# Redesigning a minibinder against a REP-associated tyrosine transposase

The target is the REP-associated tyrosine transposase from Cypionkella sp., possibly a single domain of it.

Target sequence: MEQSPLTSVYFTVALRHAGDDLLVLELPRLRAAMQLTQGELAFVMPAWVVLPDHLHCIWQLPAGDADFTTRWRRIMRRFDVSLPKGPRRLAQIMGGERGIWAQDFLAEPIGSTGAMAQRMADLAQDPARHGLVEDAADWPFSSFARRGDLALA

Starting minibinder: MDLERIFRLYDLADELGDKLFEEYEAEHGDSDNPEEVKKFVRRFLKRNRPLYGDDPAERKATRDHVEGKFRIYLFLRRLRRRRQ

Backbone model:
């Protein structure tokens, strides 16, 4: 049986028009949606960073099962329906993932060890590059955070 | 525990979280010391246990959610103040 390398993909996923801290504020709901979906359709997420209105992550998908579109659709739907009533009610009523998510997301295969290293470095520095913190390691919503004492892992 | 049940618990936890935020600020002001936060949240949830039941798995899910969101709230509050 062939031992295939994992399919590694870099993603950028963004909100359409939600408040500028929705993804961070509701991170526990996003994590629950991801964990449930991961239990149904396997993937490994070695790197991630969540910013207030978008996220970046790297997935490693099983050989022969690289359907990340279905995985994201389930995650987005589950997150959308989980949101508390209030400021997000209209988006929830008007429909699923299109209510709060940008229409498209970026998916870029990672084809080499060098490309992987570059993407990891980019993710690690992204919060500082956006000016959210001076030292990127002080952004707690990241797999690169110095202090991982928030229950987000 | 299935996703629908988890999210119902999170809805209840958000209601508790509003009360928690008010009580914590009144007692501790701007403090965000992690051990102080952890102790306060545990005490709060124990006092309010009748509102979210006796099931150990549900208590754990509620506690984890309330604690996580409260720490997120404190971080965002600190971030906003430093950027002003």
């Amino acid at each position: 049986m062939e031992q295939s390398p994992l399919t590694s993909v870099y993603f950028t996923v963004a909100l359409r028009h939600a408040g500028d801290d929705l993804l961070v504020l509701e991170l526990p709901r996003l994590r629950a949606a991801m964990q449930l979906t991961q239990g149904e359709l396997a993937f490994v997420m070695p790197a991630w960073v969540v910013l207030p209105d978008h996220l970046h992550c790297i997935w490693q998908l099983p050989a022969g099962d690289a359907d990340f579109t279905t995985r994201w659709r389930r995650i987005m739907r589950r997150f959308d329906v989980s949101l508390p009533k209030g400021p997000r009610r209209l988006a929830q009523i008007m429909g699923g993932e299109r209510g709060i998510w940008a229409q498209d997301f970026l998916a870029e295969p990672i084809g080499s060890t060098g490309a992987m290293a570059q993407r990891m470095a980019d993710l690690a520095q992204d919060p500082a590059r956006h000016g959210l913190v001076e030292d990127a390691a002080d952004w707690p919503f990241s797999s690169f955070a110095r202090r991982g004492d928030l229950a987000l892992a | 525990m299935d996703l629908e049940r988890i999210f119902r618990l999170y809805d209840l936890a958000d209601e508790l979280g509003d009360k928690l935020f008010e009580e914590y600020e009144a007692e501790h002001g701007d403090s965000d010391n992690p051990e102080e936060v952890k102790k306060f949240v545990r005490r709060f949830l124990k006092r309010n246990r009748p509102l979210y039941g006796d099931d150990p798995a549900e208590r754990k899910a509620t506690r984890d959610h309330v604690e996580g969101k409260f720490r997120i709230y404190l971080f965002l509050r600190r971030l906003r103040r430093r950027r002003q």

All structures here are predicted, and every change in binding is a computational model's judgement of them, not a measurement.

## 1. Position 75

What happens with leucine in place of Phe75, in the binder's third helix? The modelled interaction gets weaker. Phenylalanine lies against the target's Trp139, Pro140 and Phe141, whereas leucine loses Trp139. Both side chains are hydrophobic, but a flat ring probably covers this aromatic and proline surface better. The starting sequence remains the working design.

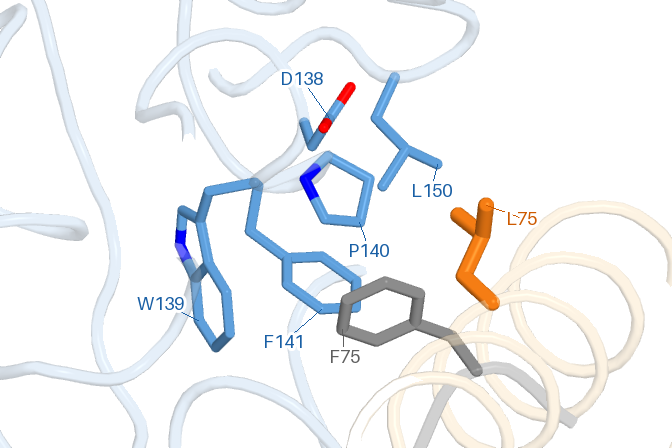
Leucine in place of Phe75 near the target's Trp139, Pro140 and Phe141, with the old side chain gray, the new one orange and target residues blue. The close-ups each come from a single predicted structure, whose polar contacts are dashed; some don't hold up in repeat predictions, and the text doesn't count them.

## 2. Position 76

How does the binder fare with lysine in place of its Leu76? The modelled interaction becomes much weaker. Leucine rests against the target's Asp21 and Val24, and lysine might seem a natural partner for that aspartate. Yet the mutant has no reliably predicted placement on the target. Losing a hydrophobic side chain beside Val24 is a possible cause.

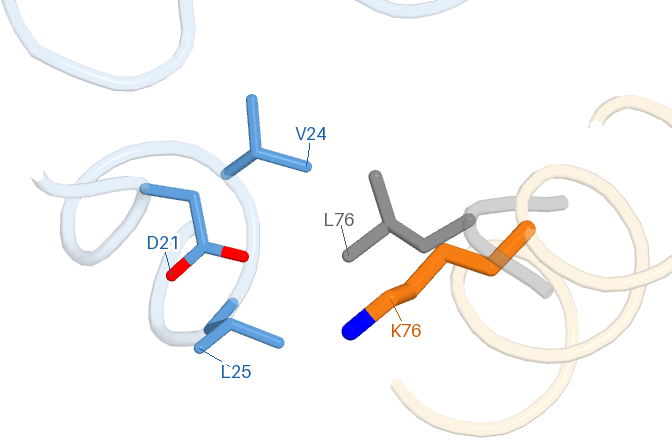
Lysine in place of Leu76, with the target's Asp21, Val24 and Leu25.

## 3. Position 10

What does phenylalanine in place of Tyr10 do in the binder's first helix? It leaves the modelled interaction about the same. Tyrosine touches the target's Arg29 and makes a backbone hydrogen bond with it. Phenylalanine lacks that bond but contacts both Arg29 and Ala32. The tyrosine hydroxyl appears dispensable, though with nothing gained the working design stays as it is.

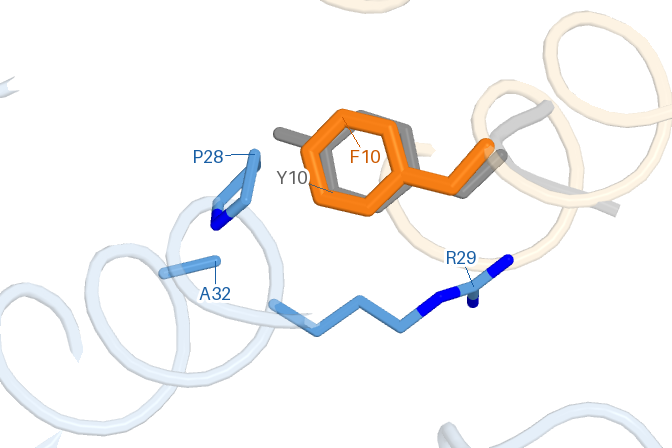
Phenylalanine in place of Tyr10, with the target's Pro28, Arg29 and Ala32.

## 4. Position 11

Suppose the binder carries tryptophan in place of Asp11: what follows? A weaker modelled interaction. Aspartate forms a salt bridge with the target's Arg29, while the large indole only grazes Arg29, Leu83, Pro84 and Gly86. Such glancing contact seems a poor exchange for a matched pair of charges, and Asp11 stays.

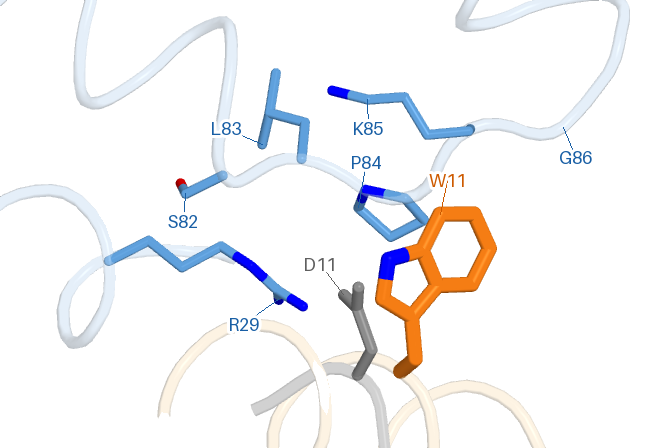
Tryptophan in place of Asp11, with the target's Arg29 and Ser82 through Gly86.

## 5. Position 7

What comes of histidine in place of the binder's Phe7? The modelled interaction weakens. Phenylalanine touches the target's Arg29, Ala32 and Ser82, but histidine meets only Val81 and Ser82. Its smaller, more polar ring is presumably less suited to covering this partly hydrophobic surface, so Phe7 is retained.

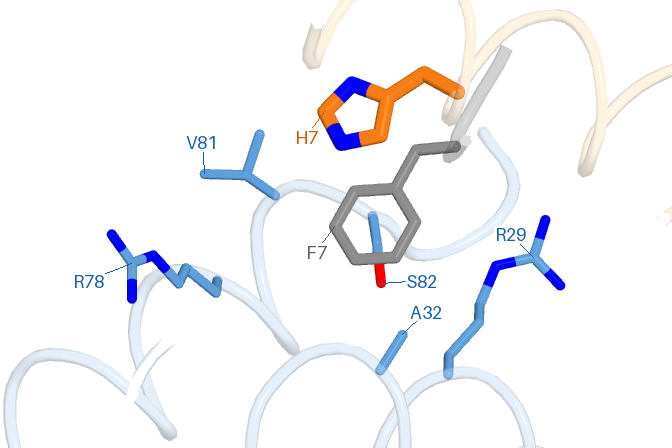
Histidine in place of Phe7, with the target's Arg29, Ala32, Val81 and Ser82.

## 6. Positions 11 and 71

What if the binder takes both phenylalanine in place of Asp11 and methionine in place of Arg71? This mutant's modelled interaction is far weaker, and its position on the target becomes uncertain. Asp11 had paired with the target's Arg29, while Arg71, in the third helix, had no consistent partner. Losing the salt bridge would fit the tryptophan result, but the two replacements cannot be judged separately. Neither is kept.

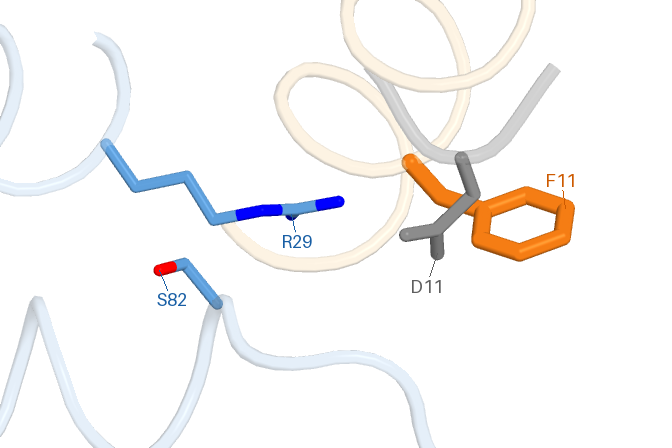
Phenylalanine in place of Asp11, with the target's Arg29 and Ser82.

## 7. Position 10

How about glutamine in place of the binder's Tyr10? The modelled interaction gets much stronger. Glutamine still lies against the target's Arg29, and it hydrogen-bonds to that residue where tyrosine had a backbone bond. Since tyrosine and phenylalanine fare alike, a flexible amide may simply suit the arginine better than either ring.

Other contacts shift too. The binder's Lys69 gains a hydrogen bond to the backbone of the target's Leu25, and the binder's Arg71 reaches the target's Asp149. This mutant becomes the working design.

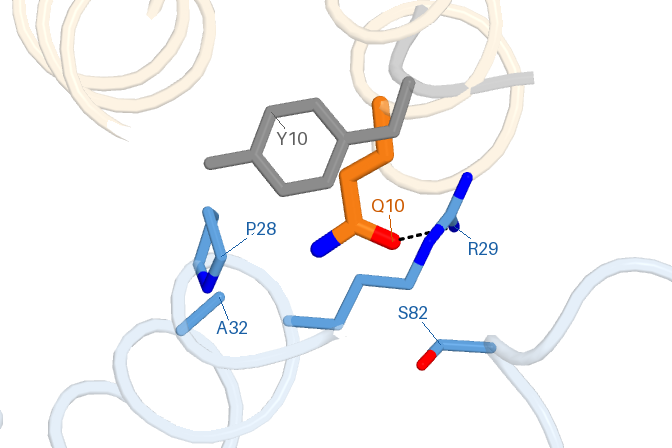
Glutamine in place of Tyr10, with the target's Pro28, Arg29, Ala32 and Ser82.

## 8. Position 72

What is the effect of valine in place of Ile72, in the binder's third helix? The modelled interaction falls sharply. Isoleucine spans the target's Pro28 and Phe141. Valine keeps Phe141 and touches Val24, but loses Pro28. It is only one carbon smaller, which suggests that this hydrophobic site needs a close fit. Ile72 stays.

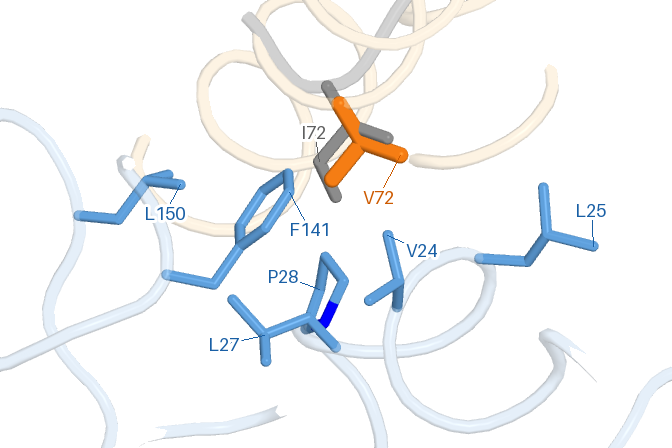
Valine in place of Ile72, with the target's Val24, Pro28 and Phe141.

## 9. Position 67

Does valine in place of Glu67, also in the binder's third helix, change anything? The modelled interaction is essentially unchanged. Neither side chain makes lasting contact with the target, which probably explains why even removing a charge matters so little. The replacement is not carried forward.

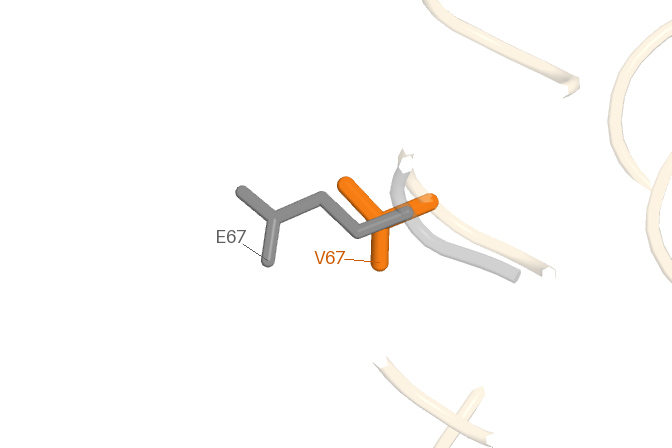
Valine in place of Glu67, with no target residue near enough to draw.

## 10. Positions 72 and 75

How does the binder respond to valine in place of Ile72 together with tryptophan in place of Phe75? With a much weaker modelled interaction. Tryptophan keeps the target's Trp139, Pro140 and Phe141 and adds Asp138, but valine again loses Pro28. Valine alone already costs a great deal, so we learn only that the larger ring does not rescue it. The pair is set aside.

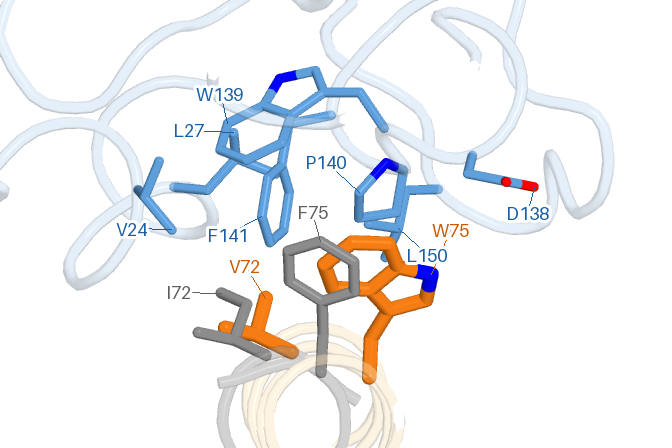
Tryptophan in place of Phe75 and valine in place of Ile72, with the target's Val24 and Asp138 through Phe141.

## 11. Positions 68 and 79

What about glutamine in place of Gly68 and glutamine in place of Leu79, both in the binder's third helix? The modelled interaction strengthens. Gly68 only skimmed the target's Pro28 and Leu150, whereas Gln68 settles against Leu150, which the binder's Ile72 now also reaches. Leu79 only brushed the target's Leu132, whereas Gln79 hydrogen-bonds to its backbone.

Replacing glycine may also steady the helix. Either replacement could account for the gain, and both enter the working design.

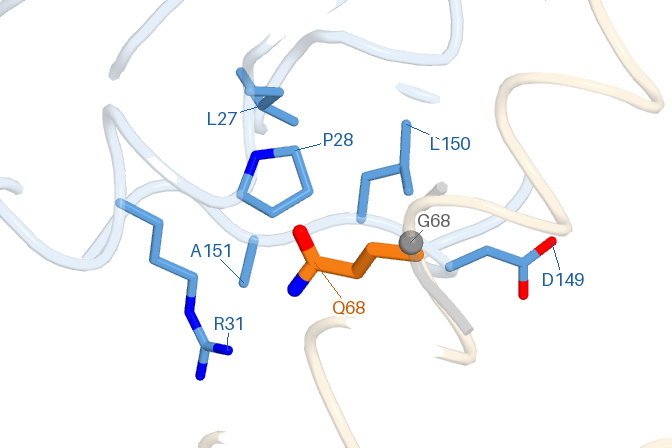
Glutamine in place of Gly68, with the target's Pro28, Arg31, Leu150 and Ala151.

## 12. Position 75

Where does methionine in place of the binder's Phe75 lead? To a far weaker modelled interaction. Methionine keeps the target's Pro140 and Phe141 and finds Leu150, but like leucine it gives up Trp139. The binder's Arg71 also loses its salt bridge with the target's Asp149. A flexible chain seems unable to stand in for the ring, and Phe75 remains.

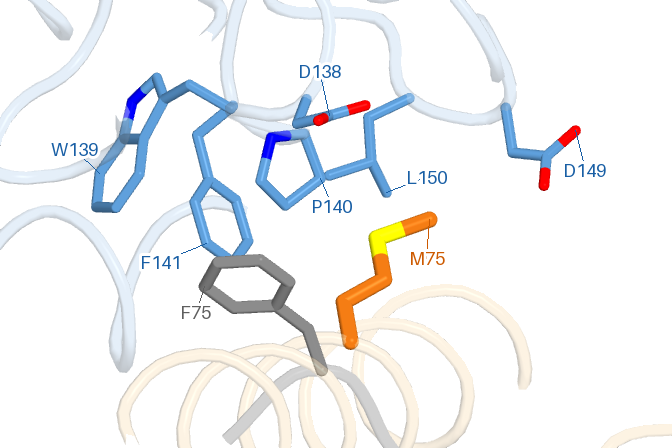
Methionine in place of Phe75, with the target's Trp139, Pro140, Phe141 and Leu150.

## 13. Positions 72 and 75

What results from valine in place of Ile72 and isoleucine in place of Phe75 on the binder? The modelled interaction is greatly weakened. Valine loses the target's Pro28 and Leu150, keeping only Phe141. Isoleucine trades the target's Trp139 for Leu150. Shrinking these neighbouring side chains probably leaves the site underfilled, although the share due to Ile75 is unknown. The working design is unchanged.

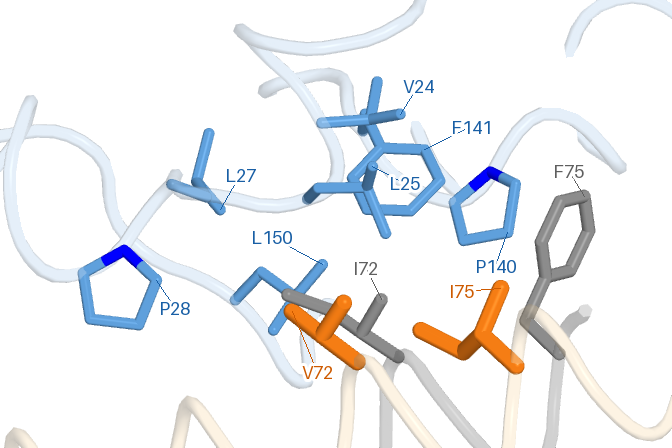
Valine in place of Ile72 and isoleucine in place of Phe75, with the target's Pro28, Pro140, Phe141 and Leu150.

## 14. Positions 69 and 75

And with leucine in place of the binder's Lys69 and tyrosine in place of its Phe75? Here the modelled interaction is much weaker. Lysine had a salt bridge to the target's Glu26 and a hydrogen bond to the Leu25 backbone. Leucine can make neither and leans on Pro28 instead. Tyrosine, though aromatic, loses the target's Trp139.

In the first helix, the binder's Gln10 and Asp14 also lose their bonds to the target's Arg29. The cost cannot be assigned to one replacement, and both are dropped.

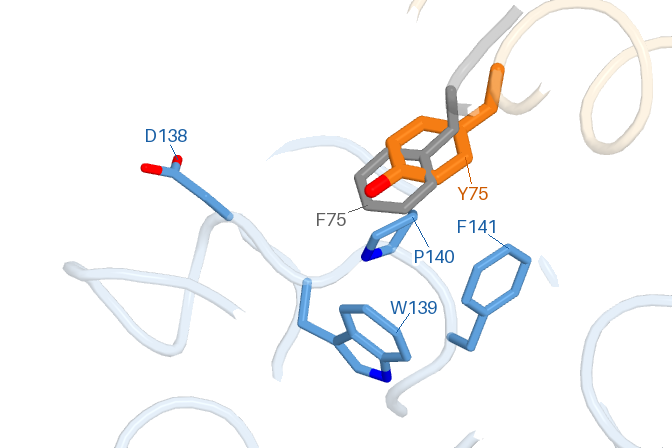
Tyrosine in place of Phe75, with the target's Asp138 through Phe141.

## 15. Position 72

How does tyrosine in place of the binder's Ile72 fare? The modelled interaction weakens greatly. Tyrosine hydrogen-bonds to the target's Asp21 and touches Val24, Leu25 and Phe141, but abandons Pro28 and Leu150. A larger and a smaller side chain have now both lost Pro28, so isoleucine's shape probably matters more than added bulk or a new hydrogen bond. Ile72 is kept.

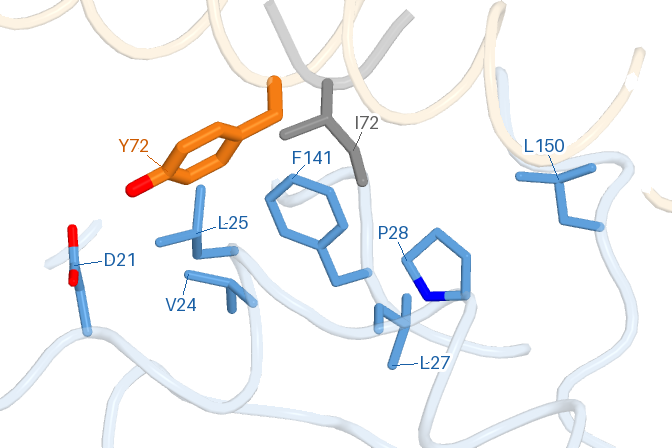
Tyrosine in place of Ile72, with the target's Asp21, Val24, Pro28, Phe141 and Leu150.

## 16. Position 14

What does proline in place of Asp14 do in the binder's first helix? It makes the modelled interaction far weaker. Aspartate sits near the target's like-charged Glu26 but forms a salt bridge with Arg29. Proline has no stable target contact, and the binder's Gln10 loses Arg29 as well. Proline cannot donate a backbone hydrogen bond, so helix distortion may compound the lost charge. Asp14 stays.

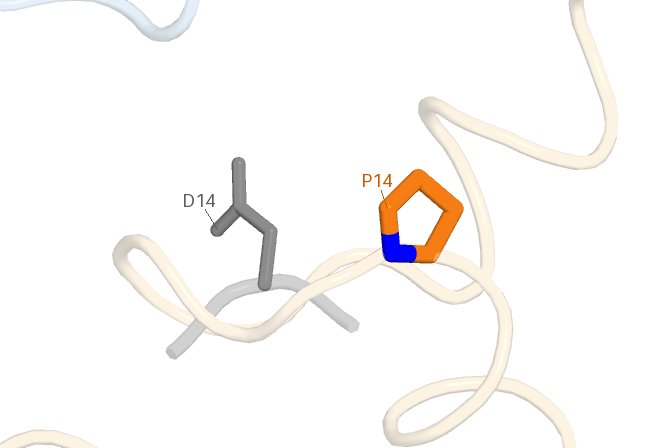
Proline in place of Asp14, with the old binder laid onto the new pose and no target residue near enough to draw.

## 17. Position 79

What happens with serine in place of the binder's Gln79? The modelled interaction hardly moves. The shorter serine loses the hydrogen bond to the backbone of the target's Leu132 and finds no other steady partner. That bond apparently contributes little, which hints that Gln68 supplied more of the earlier joint gain. The working design keeps Gln79.

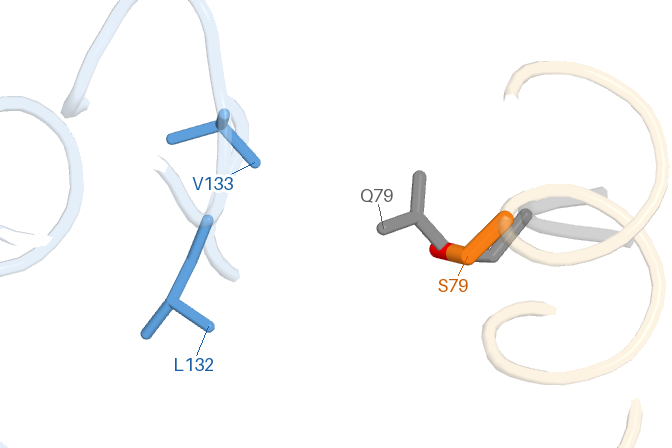
Serine in place of Gln79, with the target's Leu132 and Val133.

## 18. Positions 7 and 76

What if the binder has leucine in place of Phe7 and glutamine in place of Leu76? The modelled interaction gets weaker. Leu7 touches the target's Val81 and Ser82, just as phenylalanine does. Leu76 had rested against the target's Leu25, which glutamine scarcely reaches, and the binder's Lys69 loses its bonds to the target's Leu25 and Glu26. Trouble with a polar residue at 76 would echo the lysine mutant, but Leu7 may contribute too. Neither is adopted.

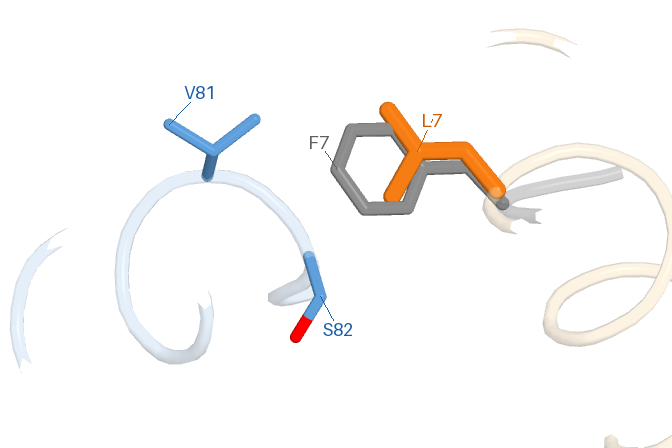
Leucine in place of Phe7, with the target's Val81 and Ser82.

## 19. Position 79

What follows from tyrosine in place of the binder's Gln79? The modelled interaction grows stronger. Tyrosine keeps the hydrogen bond to the backbone of the target's Leu132 and lays its ring against Leu132 and Trp139. Because serine gave up that bond at little cost, the added packing is the likelier source of the gain.

Nearby, the binder's Arg80 forms a salt bridge with the target's Asp21, and the binder's Arg83 bonds to the backbone of the target's Gly131 and Leu132. This mutant becomes the working design.

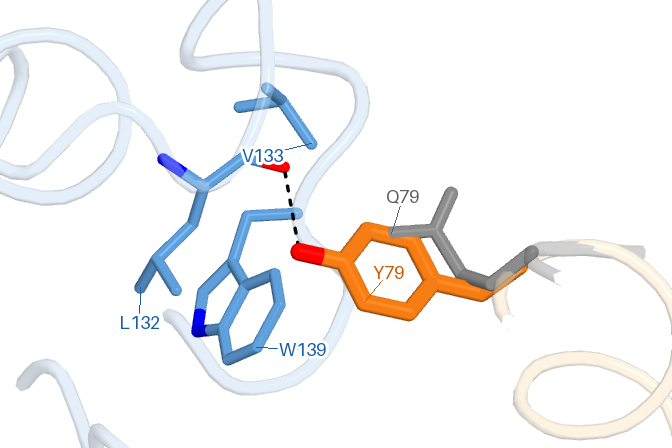
Tyrosine in place of Gln79, with the target's Leu132, Val133 and Trp139.

## What the target wants from a binder

The best design overall is mutant 19, with glutamine in place of Tyr10, glutamine in place of Gly68 and tyrosine in place of the original Leu79. Its interface is confidently predicted, and its modelled interaction is much stronger than the starting design's.

Final minibinder: MDLERIFRLQDLADELGDKLFEEYEAEHGDSDNPEEVKKFVRRFLKRNRPLYGDDPAERKATRDHVEQKFRIYLFLRRYRRRRQ

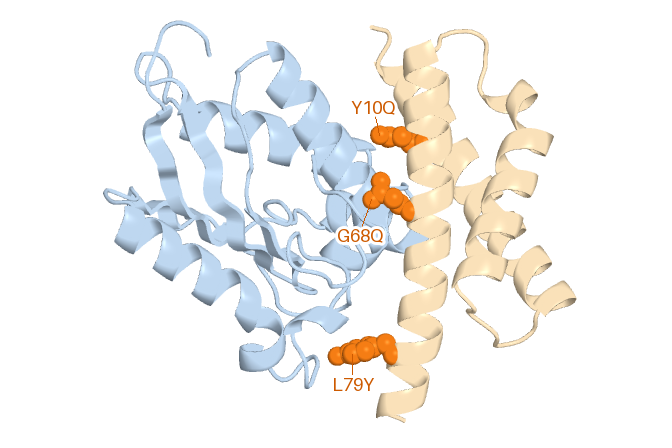
The whole final complex, with the target pale blue, the binder pale orange and side chains that differ from the start as orange spheres.

The predictions favor a closely fitted hydrophobic face on the binder's third helix. Isoleucine at 72 spans the target's Pro28, Phe141 and Leu150, phenylalanine at 75 covers Trp139 through Phe141, and leucine at 76 meets Leu25. Tyrosine at 79 extends this face to the target's Leu132, while glutamine at 68, tested only in a pair, reaches Leu150 and the Ala151 backbone.

On the first helix, they favor polar and acidic partners for the target's Arg29: glutamine at 10 and aspartate at 11 and 14. Phenylalanine is the preferred residue at 7, against the target's Val81 and Ser82. Further salt bridges join the binder's Asp64, Arg71 and Arg80 to the target's Arg31, Asp149 and Asp21, respectively, though their individual worth is untested.

The predictions argue against a smaller or bulkier residue at binder position 72, a non-aromatic one at 75, lysine at 76, histidine at 7, a large ring at 11 and proline at 14. A new contact is not enough by itself: the modelled interaction tends to suffer when it comes at the expense of the fit to the target's Pro28, Trp139 or Arg29.